# Mutating a minibinder against a Macrococcus MurR/RpiR family transcriptional regulator

Target sequence, possibly one domain of the protein: MSMPIVLNQLQSIEHLLSPVEKRIAALIKESPLDFATLPGKTLAVQAEVSESALVRFSQRIGFSGLREMKLVLMRDLHMLEHEIQLRQKTDSTSALIHQTFNGMQEALKRTERLLDFKQIDGAAEVIELEKRVLIYCQTDQISVALDFKLRLAEIGISCDIVQTYERYLKLASYFKVVMMMDEYKPEQPLSSHQTLIMLGHQVSPRAQVNLLSSYEQDMTSRLVQHAVIDVLYIKIRHLQSIT

Starting binder, 94 residues: MSASEIYDMFANGLVDAMLEILDDDDEDDALADFRDLLDDIEAQFQRALRDNRDGFDEEDFEEALEAFFNLLDHFFDAFLAFLDDDFDDDDRRR

Computed backbone of the complex, before any changes:
């Protein structure tokens, strides 16, 4: 558990927050333990929001109310602190191997819980139908994009990868399917005939398909995205086998 | 079981138990129930660590206890804050 559930949920909708919700999120990020322990009245004053706004925000990010959100946040913060203290005692290569693999296993479990089979089905269907995909990918995730391109080529599906907005604009009109592999994207104009697939830890309300993975750091982020495209590739092959 | 696994198990149980107490209709009963919860869960945690003692050394035992007591202190603060809250998080305020 490297990130509290509350913070992970905030990360997934950060770009969708209203001004009121942004003030609440800022309080949580700045002082999460204080947020978890302070009275709701105090939090409402500090964020300059109503107490009911705190409750509605808690419900929007998946909790029954403010009480549950605060208790879950507090639990996760203490679990993380205890885990860090244990890691500081163990510094051997054997412990490094064990900790690294445990972190990967937990990240894969988190992503499996987030990944919606309907989203995989939707992505696979449109990719197989159109046989052409444009991937917009920033530098950090290029290895995932290249792997997917190679896999798609093996099954007769064309894929182009662009890493700059300028190149995206030059190519976008030639593709009905666009996949974005970004944690953050500027709003992009897509025609009504185009399908946007997001791959990452953030939900886009403008995307027809969101292939959600857990928020992970560094190499673990690429690991969970590789797992998602593996599932997608297998589904596309399945669709091809029944036609 | 490792000390970390025992800690995680009791931390998860504490969230559920505290939410159940806060759903109680009577503030005085909730306070008494919470005190009983703290006494019971502390004793159970120490017993679980002792029953699994062969799985970790003395320093791990002592650190698990300290970490759990810090958790309990913060949960006590959160409980008091919930008793003082005016916003409607459950039906007992309506």
């Amino acid at each position: 558990m490297s990130m509290p559930i509350v913070l992970n949920q905030l990360q997934s909708i950060e770009h969708l927050l209203s001004p009121v919700e942004k003030r609440i999120a800022a309080l949580i990020k700045e002082s999460p333990l204080d947020f978890a322990t302070l009275p709701g009245k105090t939090l409402a004053v500090q964020a300059e929001v109503s107490e009911s706004a705190l409750v509605r925000f808690s419900q929007r990010i998946g909790f029954s109310g403010l009480r549950e959100m605060k208790l879950v946040l507090m639990r996760d913060l203490h679990m993380l602190e205890h885990e860090i203290q244990l890691r500081q005692k163990t510094d051997s290569t054997s412990a490094l191997i064990h900790q690294t693999f445990n972190g990967m296993q937990e990240a894969l479990k988190r992503t499996e819980r987030l990944l919606d089979f309907k989203q995989i089905d939707g992505a696979a269907e449109v990719i197989e139908l159109e046989k052409r995909v444009l991937i917009y990918c920033q530098t950090d995730q290029i290895s995932v994009a290249l792997d997917f391109k190679l896999r798609l080529a093996e099954i007769g599906i064309s894929c182009d990868i662009v890493q700059t907005y300028e190149r995206y604009l030059k190519l976008a009109s030639y593709f009905k399917v666009v996949m974005m592999m970004d944690e953050y994207k500027p709003e992009q104009p897509l025609s009504s005939h185009q399908t946007l697939i997001m791959l990452g830890h953030q939900v886009s309300p403008r995307a027809q398909v969101n292939l959600l993975s857990s928020y992970e750091q560094d190499m673990t982020s690429r690991l969970v995205q590789h797992a998602v495209i593996d599932v997608l590739y297998i589904k596309i092959r399945h669709l091809q086998s029944i036609t | 079981m490792s000390a970390s696994e025992i800690y995680d198990m009791f931390a998860n149980g504490l969230v559920d138990a505290m939410l159940e107490i806060l759903d109680d209709d009577d503030e005085d009963d909730a306070l008494a129930d919470f005190r009983d919860l703290l006494d019971d869960i502390e004793a159970q945690f120490q017993r679980a660590l002792r029953d699994n003692r062969d799985g970790f050394d003395e320093e791990d035992f002592e650190e698990a206890l300290e970490a759990f007591f810090n958790l309990l202190d913060h949960f006590f603060d959160a409980f008091l804050a919930f008793l003082d809250d005016d916003f409607d998080d459950d039906d007992r305020r309506r």

The binder's first and third helices lie against a helical stretch of the target, where hydrophobic L71, M74 and M79 sit among R67, K70, R75, H78 and H82. All structures and binding effects here are computed predictions, presumably reasonable but not measured.

## 1. N12H, V15R, F82H

How does binding fare with N12H, V15R and F82H? In helix 1, N12 hydrogen-bonds to target R75 and V15 touches target L71 and R75. In helix 3, F82 rests on target R67, K70 and L71.

Predicted binding is greatly impaired, with no reliable pose, so the starting design remains the incumbent. Two hydrophobic contacts turn polar, and arginine may also repel target R75.

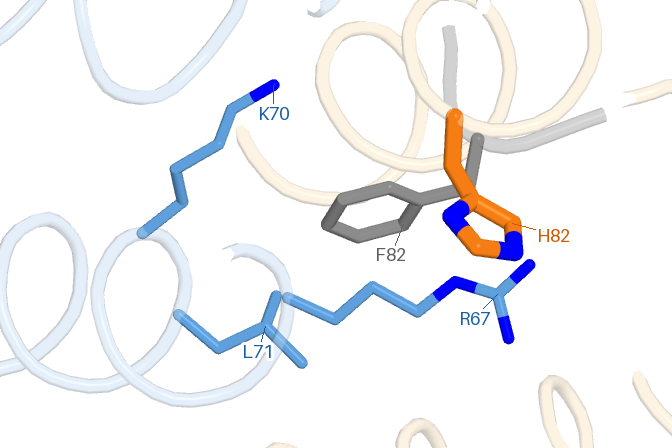
F82H, overlaid on the earlier pose, with the old side chain gray, the new orange, and target R67, K70 and L71 blue. Throughout, dashed lines are the polar contacts of just the one model drawn; only those that persist from model to model count as bonds in the text.

## 2. F75V, D77N, F87L, D89G

What affinity change is expected from F75V, D77N, F87L and D89G? In helix 3, F75 covers target L71 and M74, and D77 grazes target T37. In the tail, F87 brushes target E51, V55 and L66, while D89 has no steady partner.

A large decrease is expected, and the incumbent stays. The candidate cannot be placed confidently; valine may be too small to replace the F75 ring.

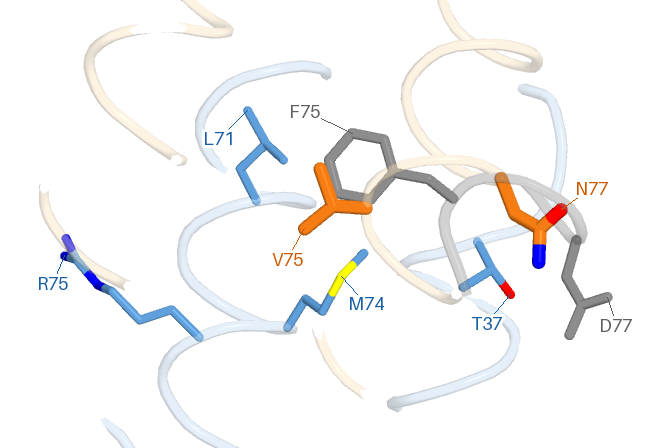
F75V and D77N with target T37, L71, M74 and R75.

## 3. E66N, A67R, H74D, R93H

Would E66N, A67R, H74D and R93H compromise the hold? In helix 3, A67 touches target H82, while H74 contacts target L33, T37 and M74 and hydrogen-bonds to H78. The other two lack steady contacts.

Unlikely; the predicted hold tightens, making this the incumbent. Binder R67 hydrogen-bonds to target H82 and D74 keeps the bond to target H78, so polar pairing with these histidines may help. The pose shifts, largely disengaging binder Y7.

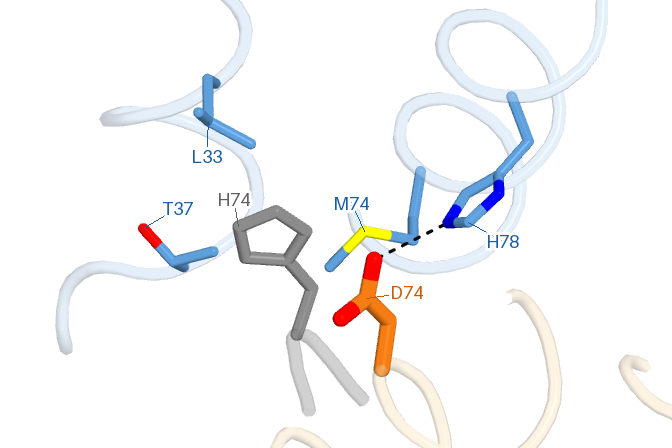
H74D with target L33, T37, M74 and H78.

## 4. Y7G, A78G

Does binding survive Y7G and A78G intact? Y7 only grazes target H78, and A78 only grazes target L71.

No, predicted binding weakens sharply, no dependable pose emerges, and the incumbent stays. Such light contacts hardly explain this, but glycine's flexibility may destabilise helices 1 and 3.

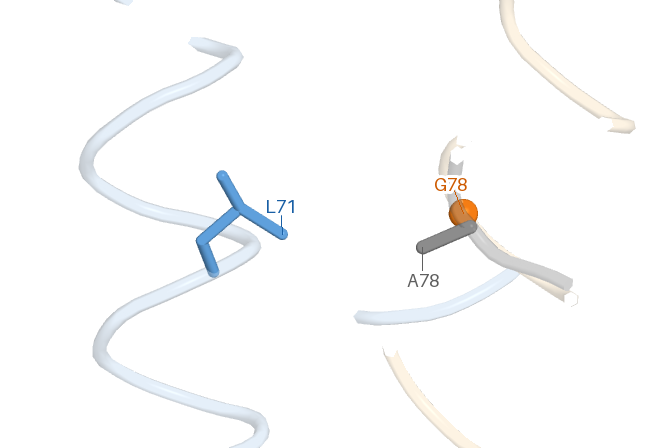
A78G, overlaid on the earlier pose, with target L71.

## 5. F82W, D89L

Do F82W and D89L make the binder stick better? F82 lies against target R67, K70 and L71, its backbone hydrogen-bonding to that arginine. D89 has no steady partner.

No, predicted binding worsens, and neither is kept. W82 retains the packing without the hydrogen bond, and L89 brushes target L66. The larger ring may fit less comfortably.

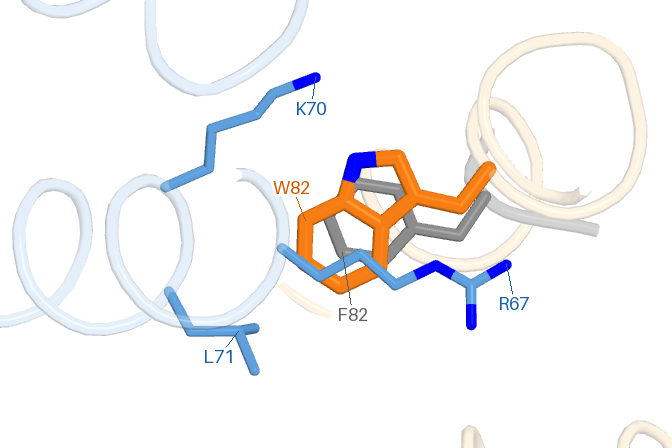
F82W with target R67, K70 and L71.

## 6. L71I, D74F, R92V

Is binding impaired by L71I, D74F and R92V? Binder L71 touches target H78; D74 hydrogen-bonds to that histidine and contacts target M74. Tail residue R92 sits near the like-charged target R67.

Yes, severely in the prediction, with no trustworthy pose; the incumbent stays. Phenylalanine cannot make the hydrogen bond that histidine and aspartate both supply, and beta-branched isoleucine may suit the helix less.

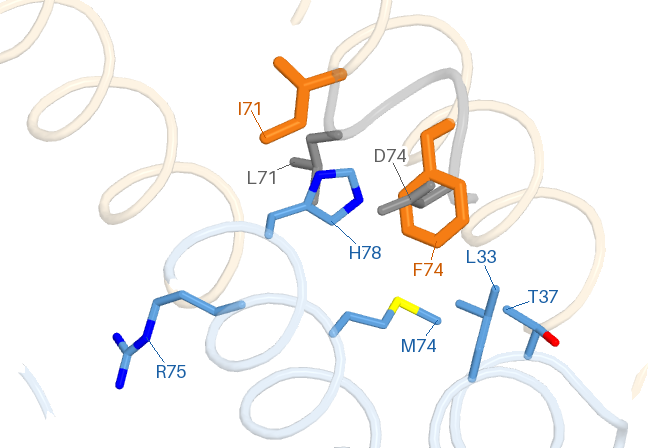
D74F and L71I with target L33, T37, M74, R75 and H78.

## 7. F76Y, F79V

What is the binding outcome of F76Y and F79V? Neither helix 3 phenylalanine steadily touches the target.

Predicted binding improves, and both mutations carry forward. Neither new residue makes steady contact, while binder V15 gains target V72 and binder M18 loses target L71. The contacts do not explain the gain.

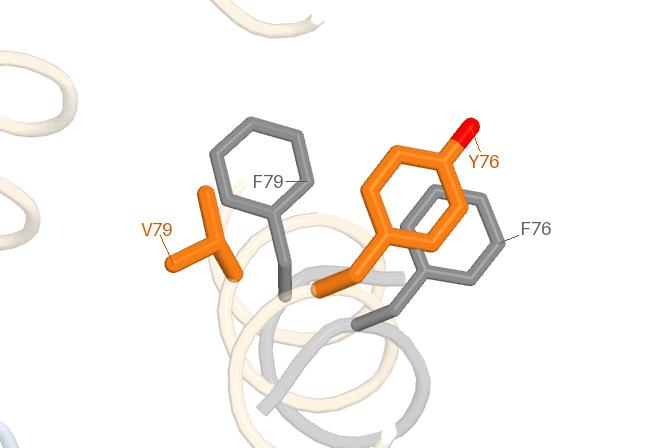
F76Y and F79V, with no target residue near enough to draw.

## 8. F87R, D89R

How should affinity change with F87R and D89R? F87 now rests on target G40, E51, V55 and L66, and D89 hydrogen-bonds to the backbone of target L66 and R67.

A decrease is predicted, so the incumbent stays. The pose shifts, R87 disengages and R89 merely grazes target E51, though binder D86 gains a salt bridge to target R67. Arginine probably cannot replace aspartate as an acceptor for backbone hydrogen bonds.

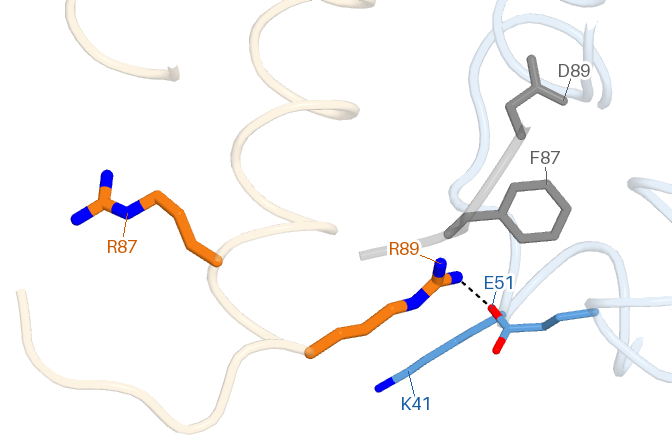
D89R and F87R with target K41 and E51, the old binder overlaid on the new pose.

## 9. Y7F, E63I, N70K

Would Y7F, E63I and N70K loosen the hold? Y7 and N70 skim target H78, while E63, in helix 3, hydrogen-bonds to target H82.

Probably not; the modelled hold tightens, and this candidate becomes the incumbent. In a shifted pose, F7 settles on target H78, M79 and H82, and I63 on target Q85, L86 and K89. Binder K70 still only skims, while binder D57 gains a salt bridge to target K89. Broader nonpolar packing plausibly outweighs the lost hydrogen bonds to target H82.

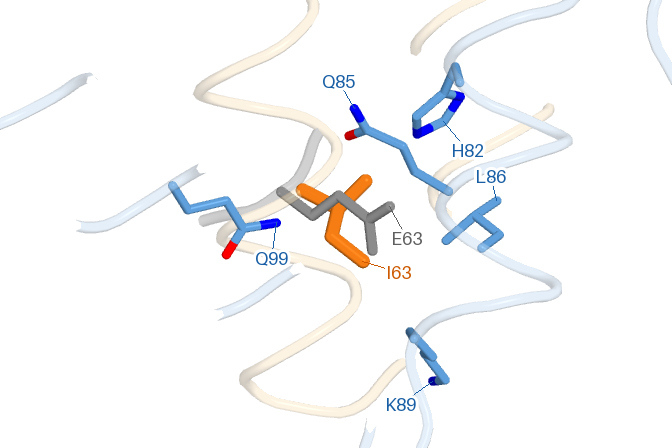
E63I with target H82, Q85, L86, K89 and Q99, the old binder overlaid on the new pose.

## 10. F75L, F82W

Does binding come through F75L and F82W intact? F75 spans target L71, M74 and R75, and F82 meets target R67, K70 and L71.

No, it is predicted to weaken, and the incumbent stays. L75 reaches only target M74, and W82 again lacks the backbone hydrogen bond to target R67. Phenylalanine seems to fit both positions better, though neither mutation is tested alone.

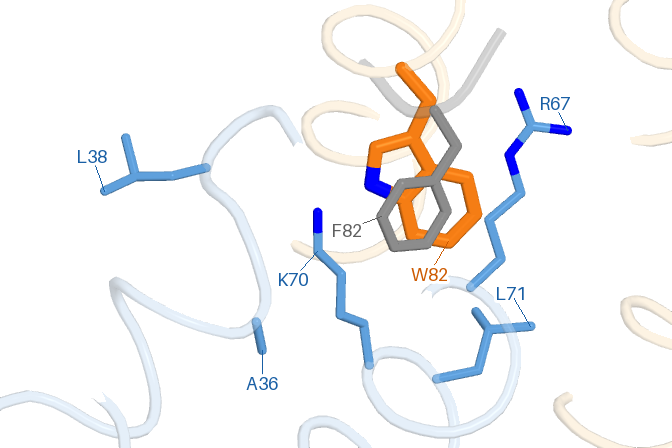
F82W with target A36, L38, R67, K70 and L71, the old binder overlaid on the new pose.

## 11. E59G, F87G, D91S

Does the binder stick better with E59G, F87G and D91S? E59, in helix 3, touches target K89; F87 covers target G40, E51, V55 and L66; D91 brushes target S64.

No, predicted binding stays roughly level, and the incumbent remains. Both glycines give up the packing, but a shifted pose brings binder F61 to target Q217 and binder F69 to target R110. Either these compensate or the lost contacts matter little.

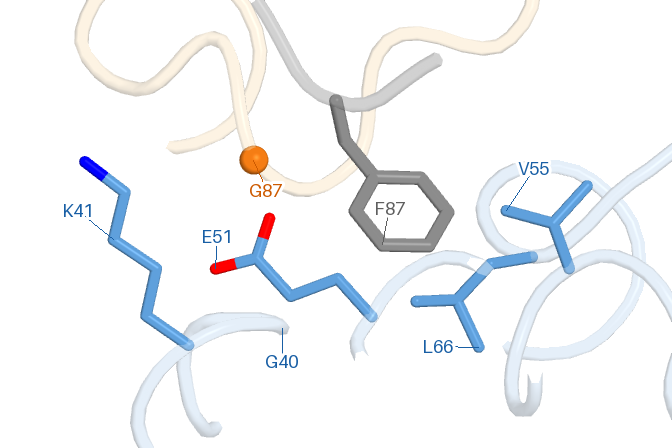
F87G with target G40, K41, E51, V55 and L66.

## 12. F69G, D77L

Do F69G and D77L impair binding? Neither helix 3 residue has a steady target partner.

Not at all; predicted binding is enhanced, and both carry forward. L77 nestles against target T37, R113 and L114, while G69 grazes target Y215. In helix 2, R35 gains target V203, L212 and a hydrogen bond to the H201 backbone. Leucine probably suits this partly hydrophobic patch better than a carboxylate does.

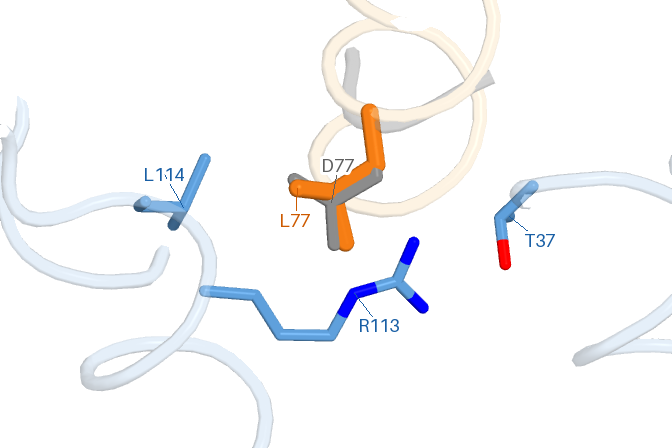
D77L with target T37, R113 and L114, the old binder overlaid on the new pose.

## 13. L71V, L77F

How does binding respond to L71V and L77F? Binder L71 touches target H78, and L77 touches target T37, R113 and L114.

Predicted binding is impaired, so the incumbent stays. V71 keeps its contact, while F77 meets target L114, V203 and L212. The ring may crowd out binder R35, which loses target L212 and hydrogen bonds to the H201 and S213 backbones.

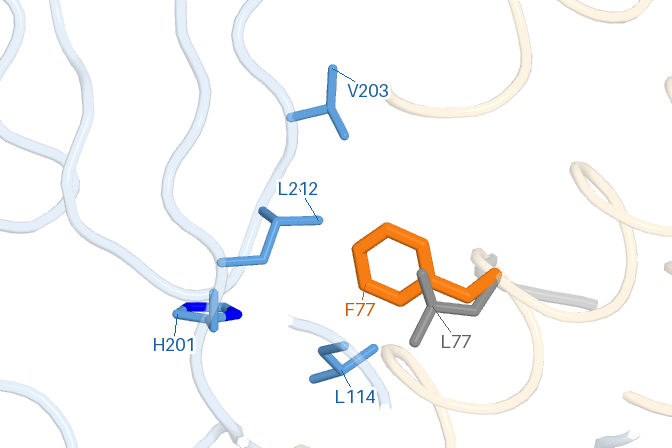
L77F with target L114, H201, V203 and L212, the old binder overlaid on the new pose.

## 14. D36Y, L38E, D60I, D85N

What should D36Y, L38E, D60I and D85N do to affinity? In helix 2, D36 grazes target V203 and P205, and L38 grazes target Y215. D60 touches target L86 and salt-bridges K89; tail residue D85 touches target P39 and hydrogen-bonds to the G40 backbone.

Computed affinity decreases, and none is kept. Y36 disengages, E38 meets target Q202, I60 keeps only target L86, and N85 skims target K41 and E51. Losing the polar bonds of binder D60 and D85, plus two from R35, may be responsible.

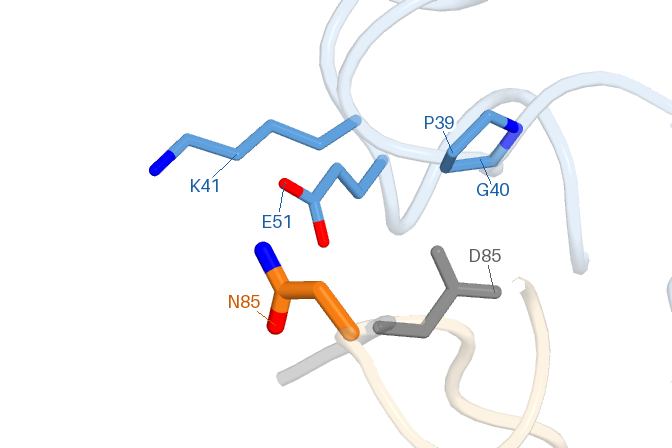
D85N with target P39, G40, K41 and E51.

## 15. L38V, L77Q, A81L, D89E

Would L38V, L77Q, A81L and D89E compromise the hold? Binder L38 grazes target Y215, L77 covers target T37, R113 and L114, A81 meets target L38 and P39, and D89 hydrogen-bonds to target R67's backbone.

Yes, the prediction suggests so, and the incumbent stays. In a shifted pose, V38 disengages, Q77 hydrogen-bonds to target H201, L81 keeps only target P39, and E89 barely reaches target R67. Abandoning the leucine's patch and displacing binder R35 are plausible costs.

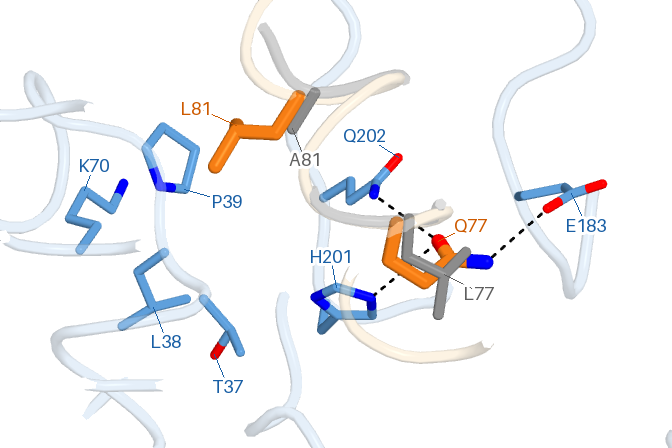
L77Q and A81L with target T37, L38, P39, K70, E183, H201 and Q202, the old binder overlaid on the new pose.

## 16. D8S, D60R

Does binding withstand D8S and D60R? D8, in helix 1, lies against target M79; D60, in helix 3, touches target L86 and salt-bridges K89.

No, modelled binding weakens, and the incumbent stays. S8 scarcely reaches target M79, and R60 keeps only target L86. Reversing the charge beside a lysine probably hurts, and binder R35 and D39 also lose contacts with target Y215.

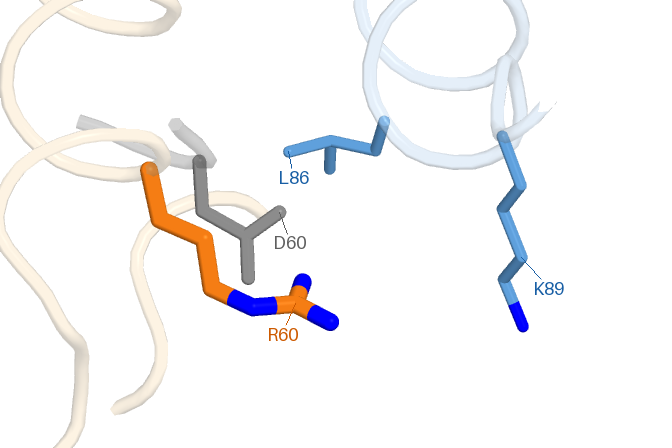
D60R with target L86 and K89.

## Which design comes out best?

Candidate 12, which also carries the mutations of candidates 3, 7 and 9, is predicted to bind far better than the start, with a confidently modelled interface.

Its sequence: MSASEIFDMFANGLVDAMLEILDDDDEDDALADFRDLLDDIEAQFQRALRDNRDGFDEEDFEIALNRFGKLLDDFYLAVLAFLDDDFDDDDRHR

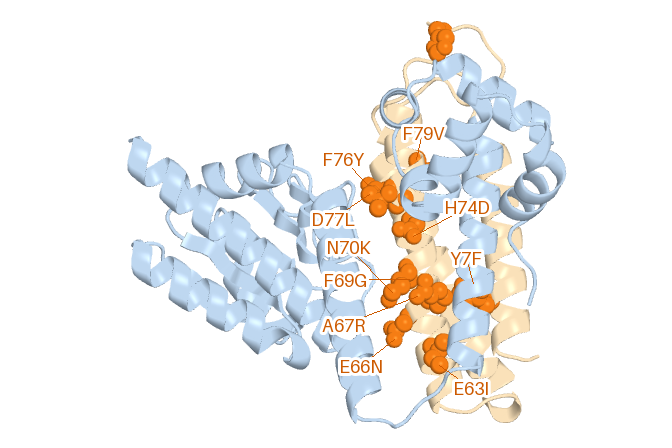
The final complex, with the target pale blue, the binder pale orange and mutated side chains as orange spheres.

## What does this target want from a binder?

The predictions favor a hydrophobic core of binder V15, F75 and F82 around target L71, extended by F7 on target M79, I63 on target L86 and L77 on target L114. Around it, they favor specific polar partners: D74 for target H78, D60 for target K89, D85 and D89 for the target backbone at G40 and R67, and R35 for the target backbone at H201 and S213.

Because mutations come in groups, each preference is an inference. On the binder, the predictions discourage shrinking F75, replacing F82 with histidine or tryptophan, putting phenylalanine at 74, swapping L77 for phenylalanine or glutamine, and removing the negative charge at 60. Glycine appears tolerable at 59, 69 and 87, but not at 7 and 78 together.